Engineer: How does a nanobody grip a surface where greasy side chains sit among acidic ones and exposed backbone? The target is a CarD-like/TRCF RNAP-interacting domain-containing protein from a marine sediment metagenome, possibly just one domain of it.

Target sequence: MITHLHKGKKMELTVMERMGILQILSPEGDLIYLRAKRELVGKVGLTADEILEFKVVEVNERMRWDMTVPQEKEIDLSNGEIAMVSDVLKKHVEDKKLHENHLSLYEKLVEN

Starting nanobody: QVQLQESGGGLVQPGGSLRLSCAASGSTSSRYVFGWYRQAPGKQREQVATILSSGRARYADSVKGRFTISRDNAKNTVYLQMNSLKPEDTAVYYCNALPNLLDSGGRSSWGQGTQVTVSS

Co-folded model of the target and the binder:
């Protein structure tokens, strides 16, 4: 029984951290995983208003945005969603493969 | 995947006006954030204006008050009205579409560009 996994907390996440969450999650899994991932994508993906506000563009397969303005957004992540992301980050640390761009995300989701 | 085609570029004197068009096809335009970008020789491509399906728009500081982005949903077309043109506006202008909800797999669609030259 997973009663506490539906509780969560509000997290302040930057654009880089939100995109980092989406980058590390497997595109494959069972139906439970894929449905949970879809919900998480809806929470952390960049909205149209944010694309406009942060001047987001994708050129040559690279995302760019205005880093000179405050970018943190409060996002309500369930404990299950936090676990889904933090488990991958912990594995990357264990394997000595944590990307430097994901260090702040590790600090927020694993060490916090 | 939306396909984009620009038109309306050309040669104009300083202080003149041009209207660029971006015809969208192959997908519903309401699913995208559209933008105009420009690239001068030897410079990086820069954002000029962006418009949401709601009509909300944002402009680069260098063009505010002179350029207006708009869209016509019935014609599936996005426009850039360029007034009070300056030599510094000389560039290839590109139309861009980005999905309304951007995840790590989201990709832009780009047009082939239209040349705008502002010279006396």
């Amino acid at each position: 029984m997973i009663t506490h996994l539906h509780k969560g907390k509000k997290m302040e996440l930057t654009v880089m951290e939100r995109m980092g969450i989406l980058q590390i999650l497997s595109p494959e899994g069972d139906l439970i995983y894929l449905r949970a991932k879809r919900e998480l994508v809806g929470k952390v993906g960049l909205t149209a208003d944010e694309i406009l506000e942060f001047k987001v563009v994708e050129v040559n397969e690279r995302m760019r945005w205005d880093m000179t303005v405050p970018q943190e957004k409060e996002i309500d992540l369930s404990n299950g969603e936090i676990a889904m992301v933090s488990d991958v980050l912990k594995k990357h640390v264990e394997d000595k493969k944590l990307h430097e761009n994901h260090l702040s995300l590790y600090e927020k989701l694993v060490e916090n | 995947q939306v396909q984009l085609q620009e038109s309306g570029g050309g040669l104009v004197q300083p202080g003149g006006s041009l209207r660029l068009s971006c015809a969208a096809s192959g997908s519903t335009s309401s699913r995208y954030v559209f933008g105009w970008y420009r690239q001068a020789p030897g410079k990086q491509r820069e954002q000029v204006a962006t418009i949401l399906s709601s009509g909300r728009a944002r402009y680069a500081d260098s063009v505010k008050g002179r350029f207006t982005i708009s869209r016509d949903n019935a014609k599936n077309t996005v426009y850039l009205q360029m007034n009070s043109l300056k030599p510094e506006d000389t560039a290839v202008y590109y139309c861009n579409a980005l999905p309304n909800l951007l995840d790590s797999g989201g990709r832009s669609s780009w047009g082939q560009g239209t040349q705008v030259t502002v010279s006396s």

Analyst: It has to cover the nonpolar patches while giving the polar groups partners. At the start, CDR2 lies against a target helix carrying D49, L52 and E53, while CDR3 and the framework reach the neighboring loop and strands. Numbering is sequential along each chain, with no antibody scheme. Every structure and outcome here is predicted, and none is measured.

Engineer: Is the interaction likely to be reinforced by T50L+L101E?

Analyst: No, likely badly undermined. In the baseline, CDR2's T50 rests against target L52 and CDR3's L101 against target G45. The candidate has no reliable placement. A charge may sit poorly beside a glycine, or leucine may crowd position 50, but the two mutations can't be separated.

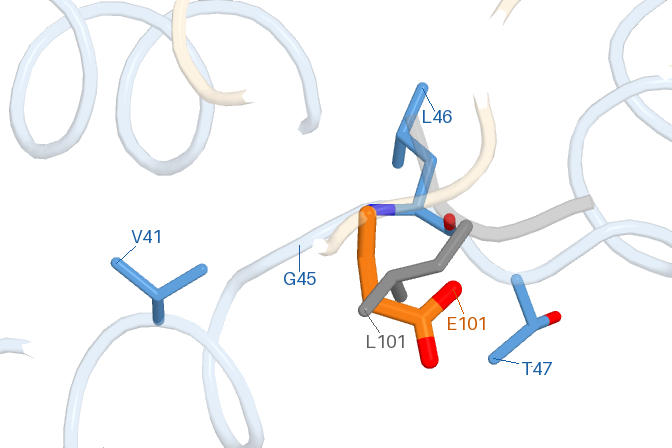
Binder L101E near target V41, G45, L46 and T47, with the old side chain gray, the new one orange and target residues blue. The close-ups each come from a single predicted structure, whose polar contacts are dashed; the text follows the consensus of the predictions, so the two can differ.

Engineer: Estimate whether R58K+S104P improves, impairs or maintains binding.

Analyst: Likely impairs it severely, leaving the docking uncertain. R58 in CDR2 forms a salt bridge with target E53 and leans on target L52. S104 in CDR3 touches target L22 and hydrogen-bonds to its backbone. Lysine keeps the charge with less reach, and proline removes the hydroxyl, so either could matter.

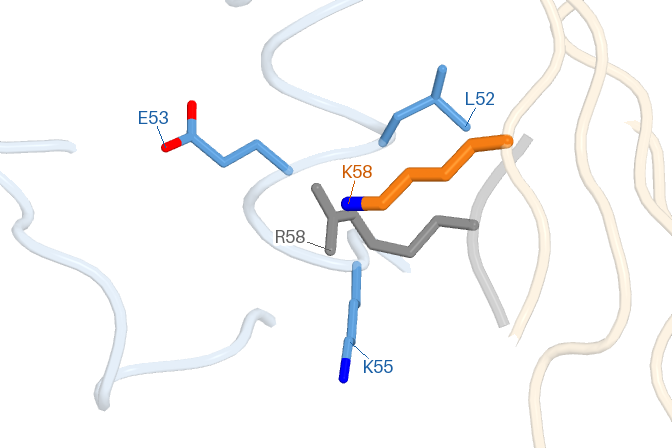
Binder R58K with target L52, E53 and K55.

Engineer: Which way does binding move with P99G?

Analyst: Downward: predicted binding deteriorates, and no dependable pose emerges. P99 only grazes target I51, so contact explains little. Swapping a rigid proline for flexible glycine may loosen CDR3.

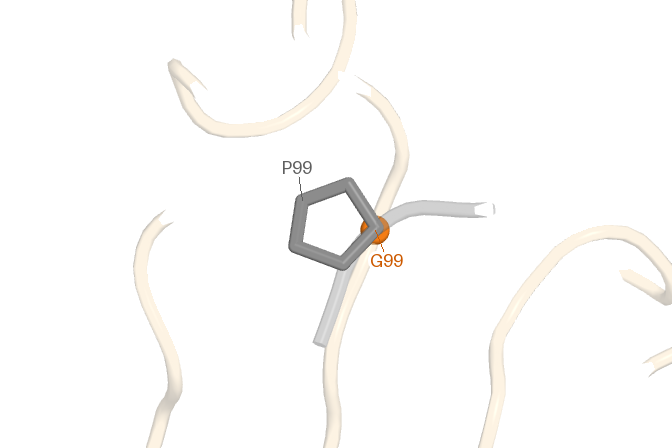
Binder P99G laid onto the earlier design's pose, with no target residue close enough to draw.

Engineer: True or false: F34M would cost the binder some of its binding.

Analyst: False; it is predicted to gain binding, and becomes the baseline. Neither side chain at this CDR1 position has a lasting target contact, and binder T50 even loses its touch on target L52. The contacts don't explain the gain. This position usually faces the nanobody's core, so methionine might subtly reseat the loops.

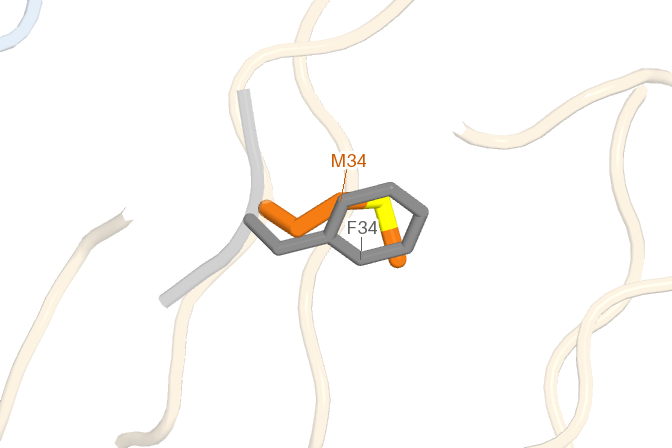
Binder F34M, with no target residue near enough to show.

Engineer: Is P99E+S104V a stronger or weaker binder than the new baseline?

Analyst: Much weaker, by prediction, with no settled pose. Binder P99 brushes target I51, and binder S104 lies against target L22. Glutamate trades the proline ring for a charge, while valine replaces a small polar group with a branched, greasy one. Either could disturb CDR3.

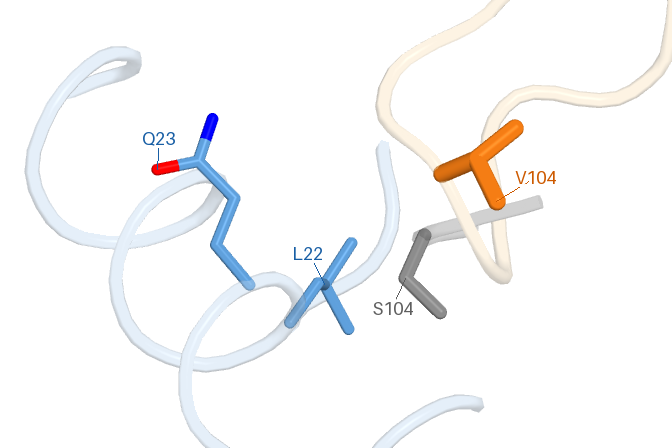
Binder S104V with target L22 and Q23.

Engineer: Verdict on R56E?

Analyst: Predicted to be strongly detrimental. R56 in CDR2 makes a salt bridge with target D49 and covers target L52. The candidate can't be placed with confidence, plausibly because glutamate turns attraction to this acidic helix into repulsion.

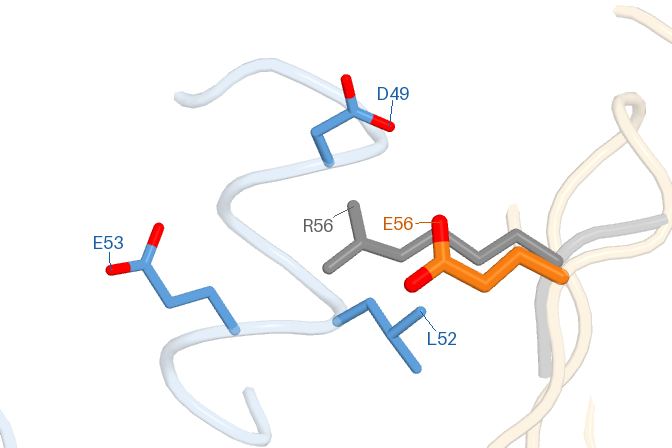
Binder R56E with target D49, L52 and E53.

Engineer: Is S104L+R107L likely to reinforce the interaction?

Analyst: No, likely greatly undermined, and the pose is unresolved. In CDR3, S104 meets target L22 and R107 skims target E58. Leucine at 104 may be too bulky, and leucine at 107 removes a positive charge near an acid. Their shares are unknown.

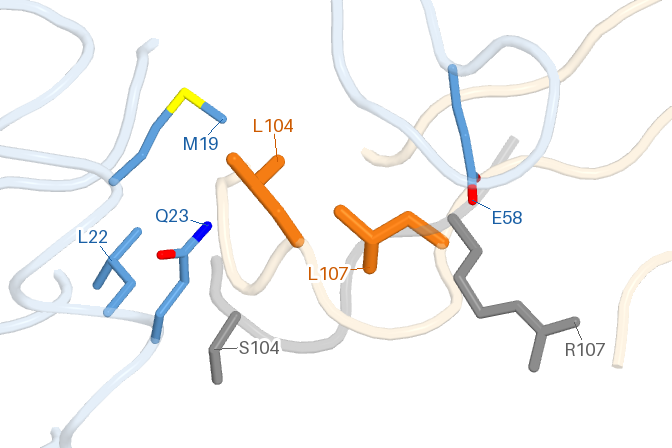
Binder S104L+R107L with target M19, L22, Q23 and E58.

Engineer: Does S104P alone improve, impair or maintain binding?

Analyst: Likely impairs it heavily. Serine's contact with target L22 gives way to an uncertain pose, so this mutation is damaging enough by itself. Proline may force an unsuitable bend. Since the valine and leucine candidates also fare poorly, the spot may simply suit a small polar residue.

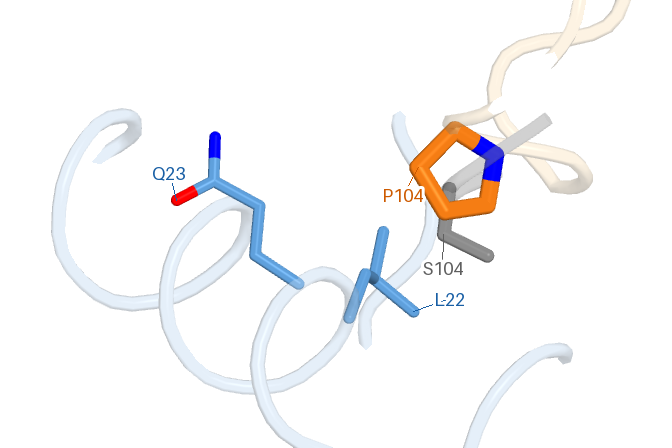
Binder S104P laid onto the earlier design's pose, beside target L22 and Q23.

Engineer: What direction does binding take with L52D+S104T?

Analyst: Sharply downward in the prediction, with no credible docking. The binder's L52, in CDR2, nestles against the target's A48, D49 and L52. Aspartate would remove that nonpolar cover and put one acid beside another. That seems costly, but threonine also adds a branch next to target L22, so the blame stays open.

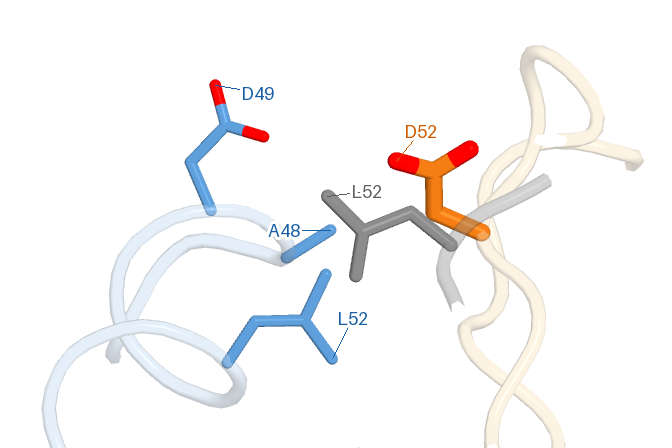
Binder L52D with target A48, D49 and L52.

Engineer: True or false: A57T+L101F would cost some binding.

Analyst: False; computed binding improves, and both mutations join the baseline. Binder L101 reaches only target G45, whereas F101 spreads over target G42, G45, L46 and T47. Position 57 in CDR2 just grazes target L52, before and after. Elsewhere, binder R58 gains a hydrogen bond to the backbone of target E53, and binder N100 stops resting against target A48.

Engineer: Why might phenylalanine suit that spot?

Analyst: Glycines leave the backbone exposed, offering a surface that a flat ring can cover. That is a plausible source of the gain, though L101F isn't isolated from A57T.

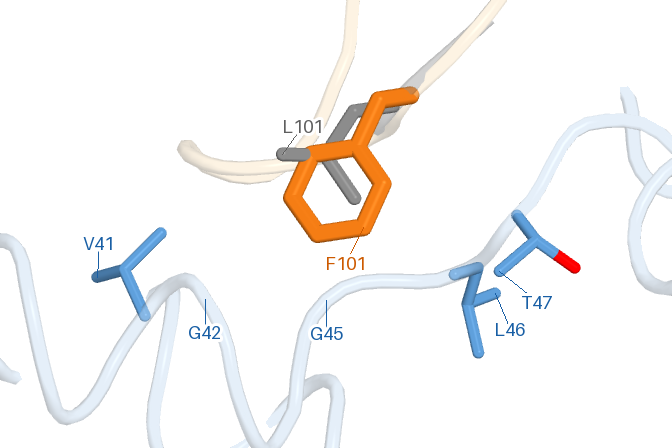
Binder L101F with target V41, G42, G45, L46 and T47.

Engineer: Is R58K+L102I stronger or weaker than that baseline?

Analyst: Predicted to be far weaker, without a trustworthy pose. Binder R58 now hydrogen-bonds to the backbone of target L52 and E53, and lies along target L52 and K55 despite the lysine's like charge. L102 in CDR3 pairs backbone to backbone with target L46, and its side chain touches that residue and target M63. Both mutations keep the general chemistry but alter shape, and either could spoil the fit.

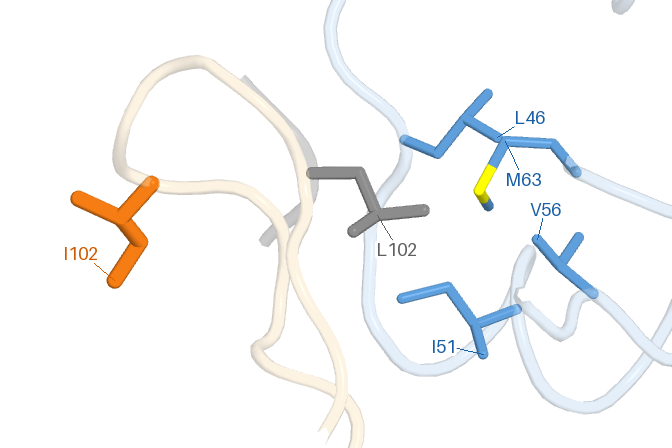
Binder L102I laid onto the earlier design's pose, with target L46, I51, V56 and M63.

Engineer: Your verdict on L102I+S104P?

Analyst: Highly detrimental in the model, with the placement in doubt. Binder L102 holds target L46 and M63, while binder S104 now only brushes target L22. S104P is already damaging alone on the previous baseline, so this says little about isoleucine.

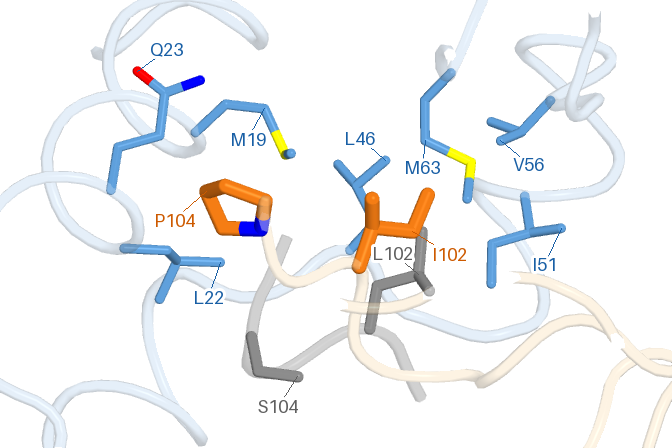
Binder L102I+S104P with target M19, L22, Q23, L46, I51, V56 and M63.

Engineer: Is the interaction likely to be reinforced by L52I+L102I?

Analyst: No, likely undermined. Binder I52 keeps leucine's contacts with target A48, D49 and L52. Binder I102, however, hardly reaches target L46, losing the backbone hydrogen bond and the contact with target M63. The binder's R58 and N100 lose their hydrogen bonds to the backbone of target E53 and A48 respectively, and its F101 slips off target G42. A new hydrogen bond from binder S108 to target E58 doesn't make up for this. Isoleucine branches close to the backbone, which may push CDR3 out of position.

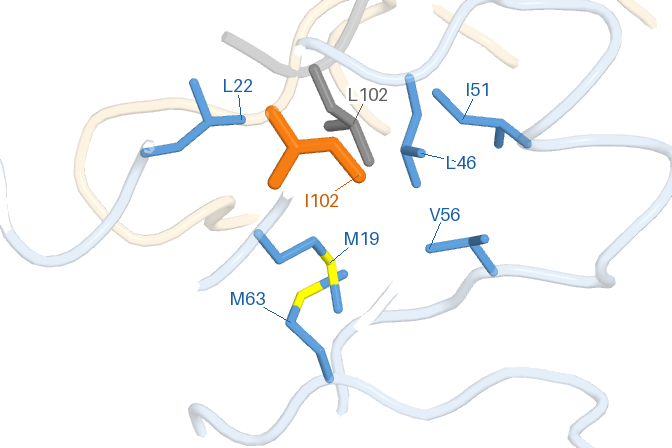
Binder L102I with target M19, L22, L46, I51, V56 and M63.

Engineer: Estimate the effect of R58K by itself.

Analyst: It likely impairs binding greatly, and no clear pose remains. Lysine keeps the charge, so charge alone seems insufficient. Arginine's broad guanidinium group can donate hydrogen bonds to the backbone of target L52 and E53 together. Lysine may fail to reproduce that while still facing repulsion from target K55.

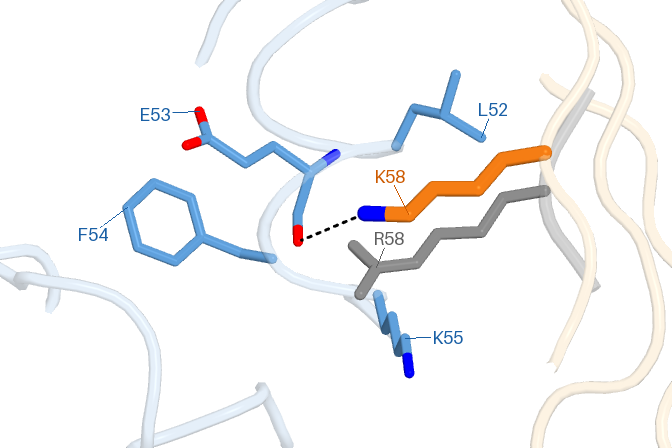
Binder R58K with target L52, E53, F54 and K55.

Engineer: Which way does R31D move binding?

Analyst: Steeply downward, as predicted, with the docking unresolved. R31 in CDR1 has no persistent target contact, so the contacts offer no explanation. Longer-range repulsion from the acidic site, or a change in loop shape, is possible.

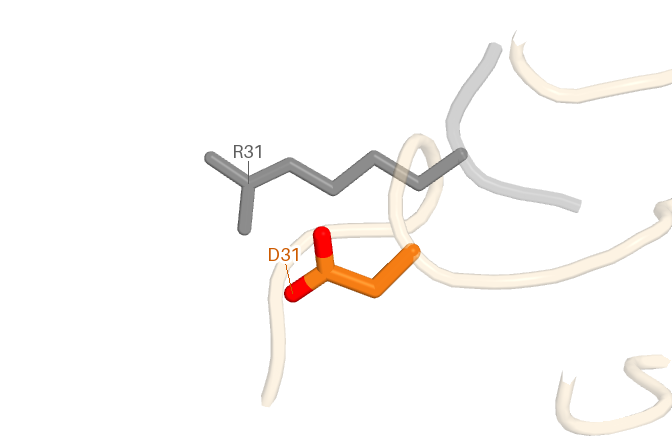
Binder R31D, with no target residue close enough to appear.

Engineer: True or false: P99K+F101V would cost binding.

Analyst: True, much of the predicted binding is lost, along with any reliable pose. Valine is probably too small to span target G42, G45, L46 and T47 as binder F101 does. But lysine also removes the CDR3 proline beside target I51, and losing that proline is harmful by itself in P99G.

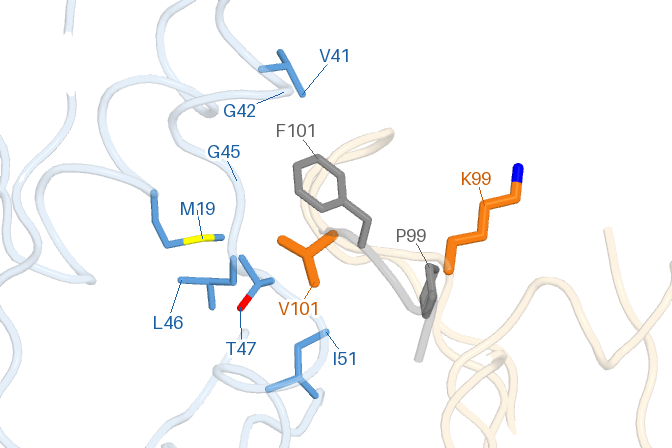
Binder P99K+F101V with target M19, V41, G42, G45, L46, T47 and I51.

Engineer: Is L102I alone stronger or weaker than the baseline?

Analyst: Far weaker, the prediction says, with no dependable placement. This isolates the mutation and suggests that leucine's shape matters for reaching target M63 while pairing with the backbone of target L46. The contacts don't explain why the loss is milder when L52I accompanies it.

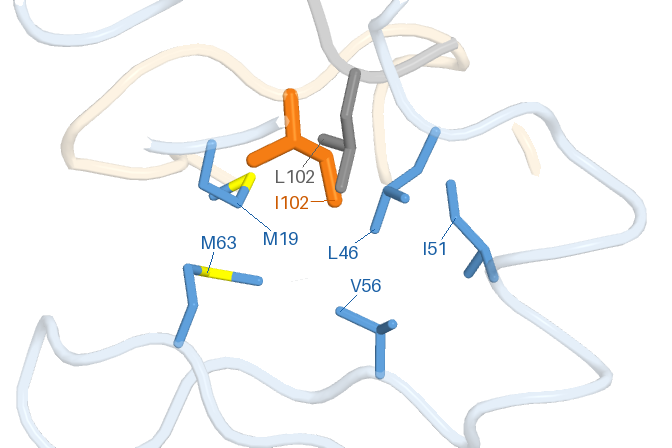
Binder L102I with target M19, L46, I51, V56 and M63.

Engineer: Verdict on S104P in the current baseline?

Analyst: Expected to be very detrimental, again with an uncertain pose. Serine makes only glancing contact with target L22 here, so the cost more plausibly comes from the shape of CDR3 than from lost contact.

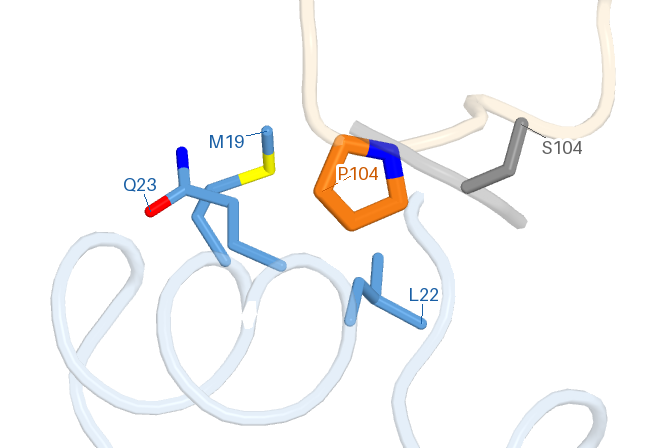
Binder S104P laid onto the earlier design's pose, near target M19, L22 and Q23.

Engineer: Is R107Y+S108Y likely to reinforce the interaction?

Analyst: No, likely severely undermined, with no convincing docking. Binder R107 skims target E58 and E61, while binder S108 sits against target E58, hydrogen-bonding through its own backbone and to the target's. The tyrosines remove a positive charge and may crowd that strand, though neither can be singled out.

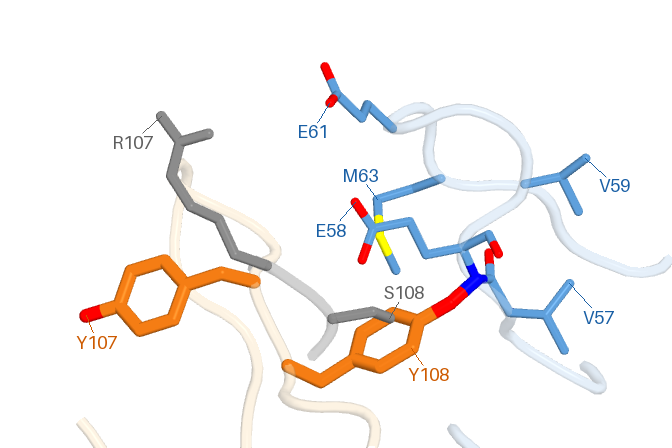
Binder R107Y+S108Y with target V57, E58, V59, E61 and M63.

Engineer: Which design comes out best overall?

Analyst: The one carrying F34M+A57T+L101F. It is predicted to bind far better than the start, although confidence in its interface is only moderate.

Final nanobody: QVQLQESGGGLVQPGGSLRLSCAASGSTSSRYVMGWYRQAPGKQREQVATILSSGRTRYADSVKGRFTISRDNAKNTVYLQMNSLKPEDTAVYYCNALPNFLDSGGRSSWGQGTQVTVSS

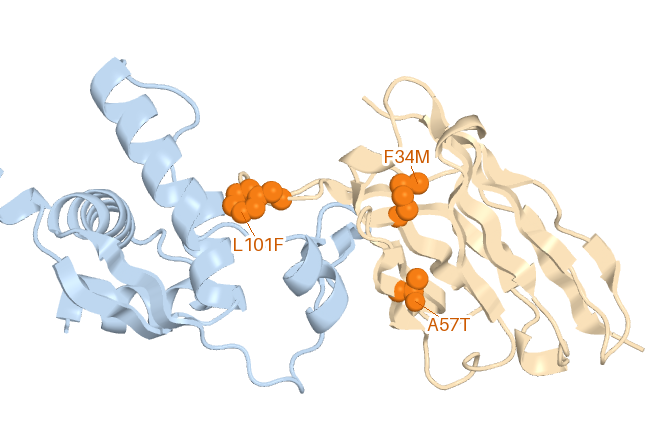
The whole final complex, with the target pale blue, the binder pale orange and the side chains that differ from the start as orange spheres.

Engineer: So what does this target want from a binder?

Analyst: On the helix, the predictions favor arginine at binder 56 for the target's acidic D49 and E53, arginine at 58 for backbone hydrogen bonds, and a nonpolar residue at 52 against target A48 and L52. In CDR3, they favor leucine at 102 against target L46 and M63, and probably an aromatic ring at 101 over target G42 and G45. Binder N100, L102 and S108 supply backbone hydrogen bonds. Binder V33 and L98 cover target I51, and framework Y37 and W110 cover target V57.

They also favor residues with little or no contact: methionine at binder 34, proline at 99 and serine at 104. They weigh against acids at binder 31 and 56, glycine at 99 and proline at 104. Evidence against an acid at 52 or 101, or bulk at 104 and 108, comes only from paired mutations. Even the conservative R58K and L102I carry large predicted costs, so the site appears to demand the right shape as well as the right chemistry.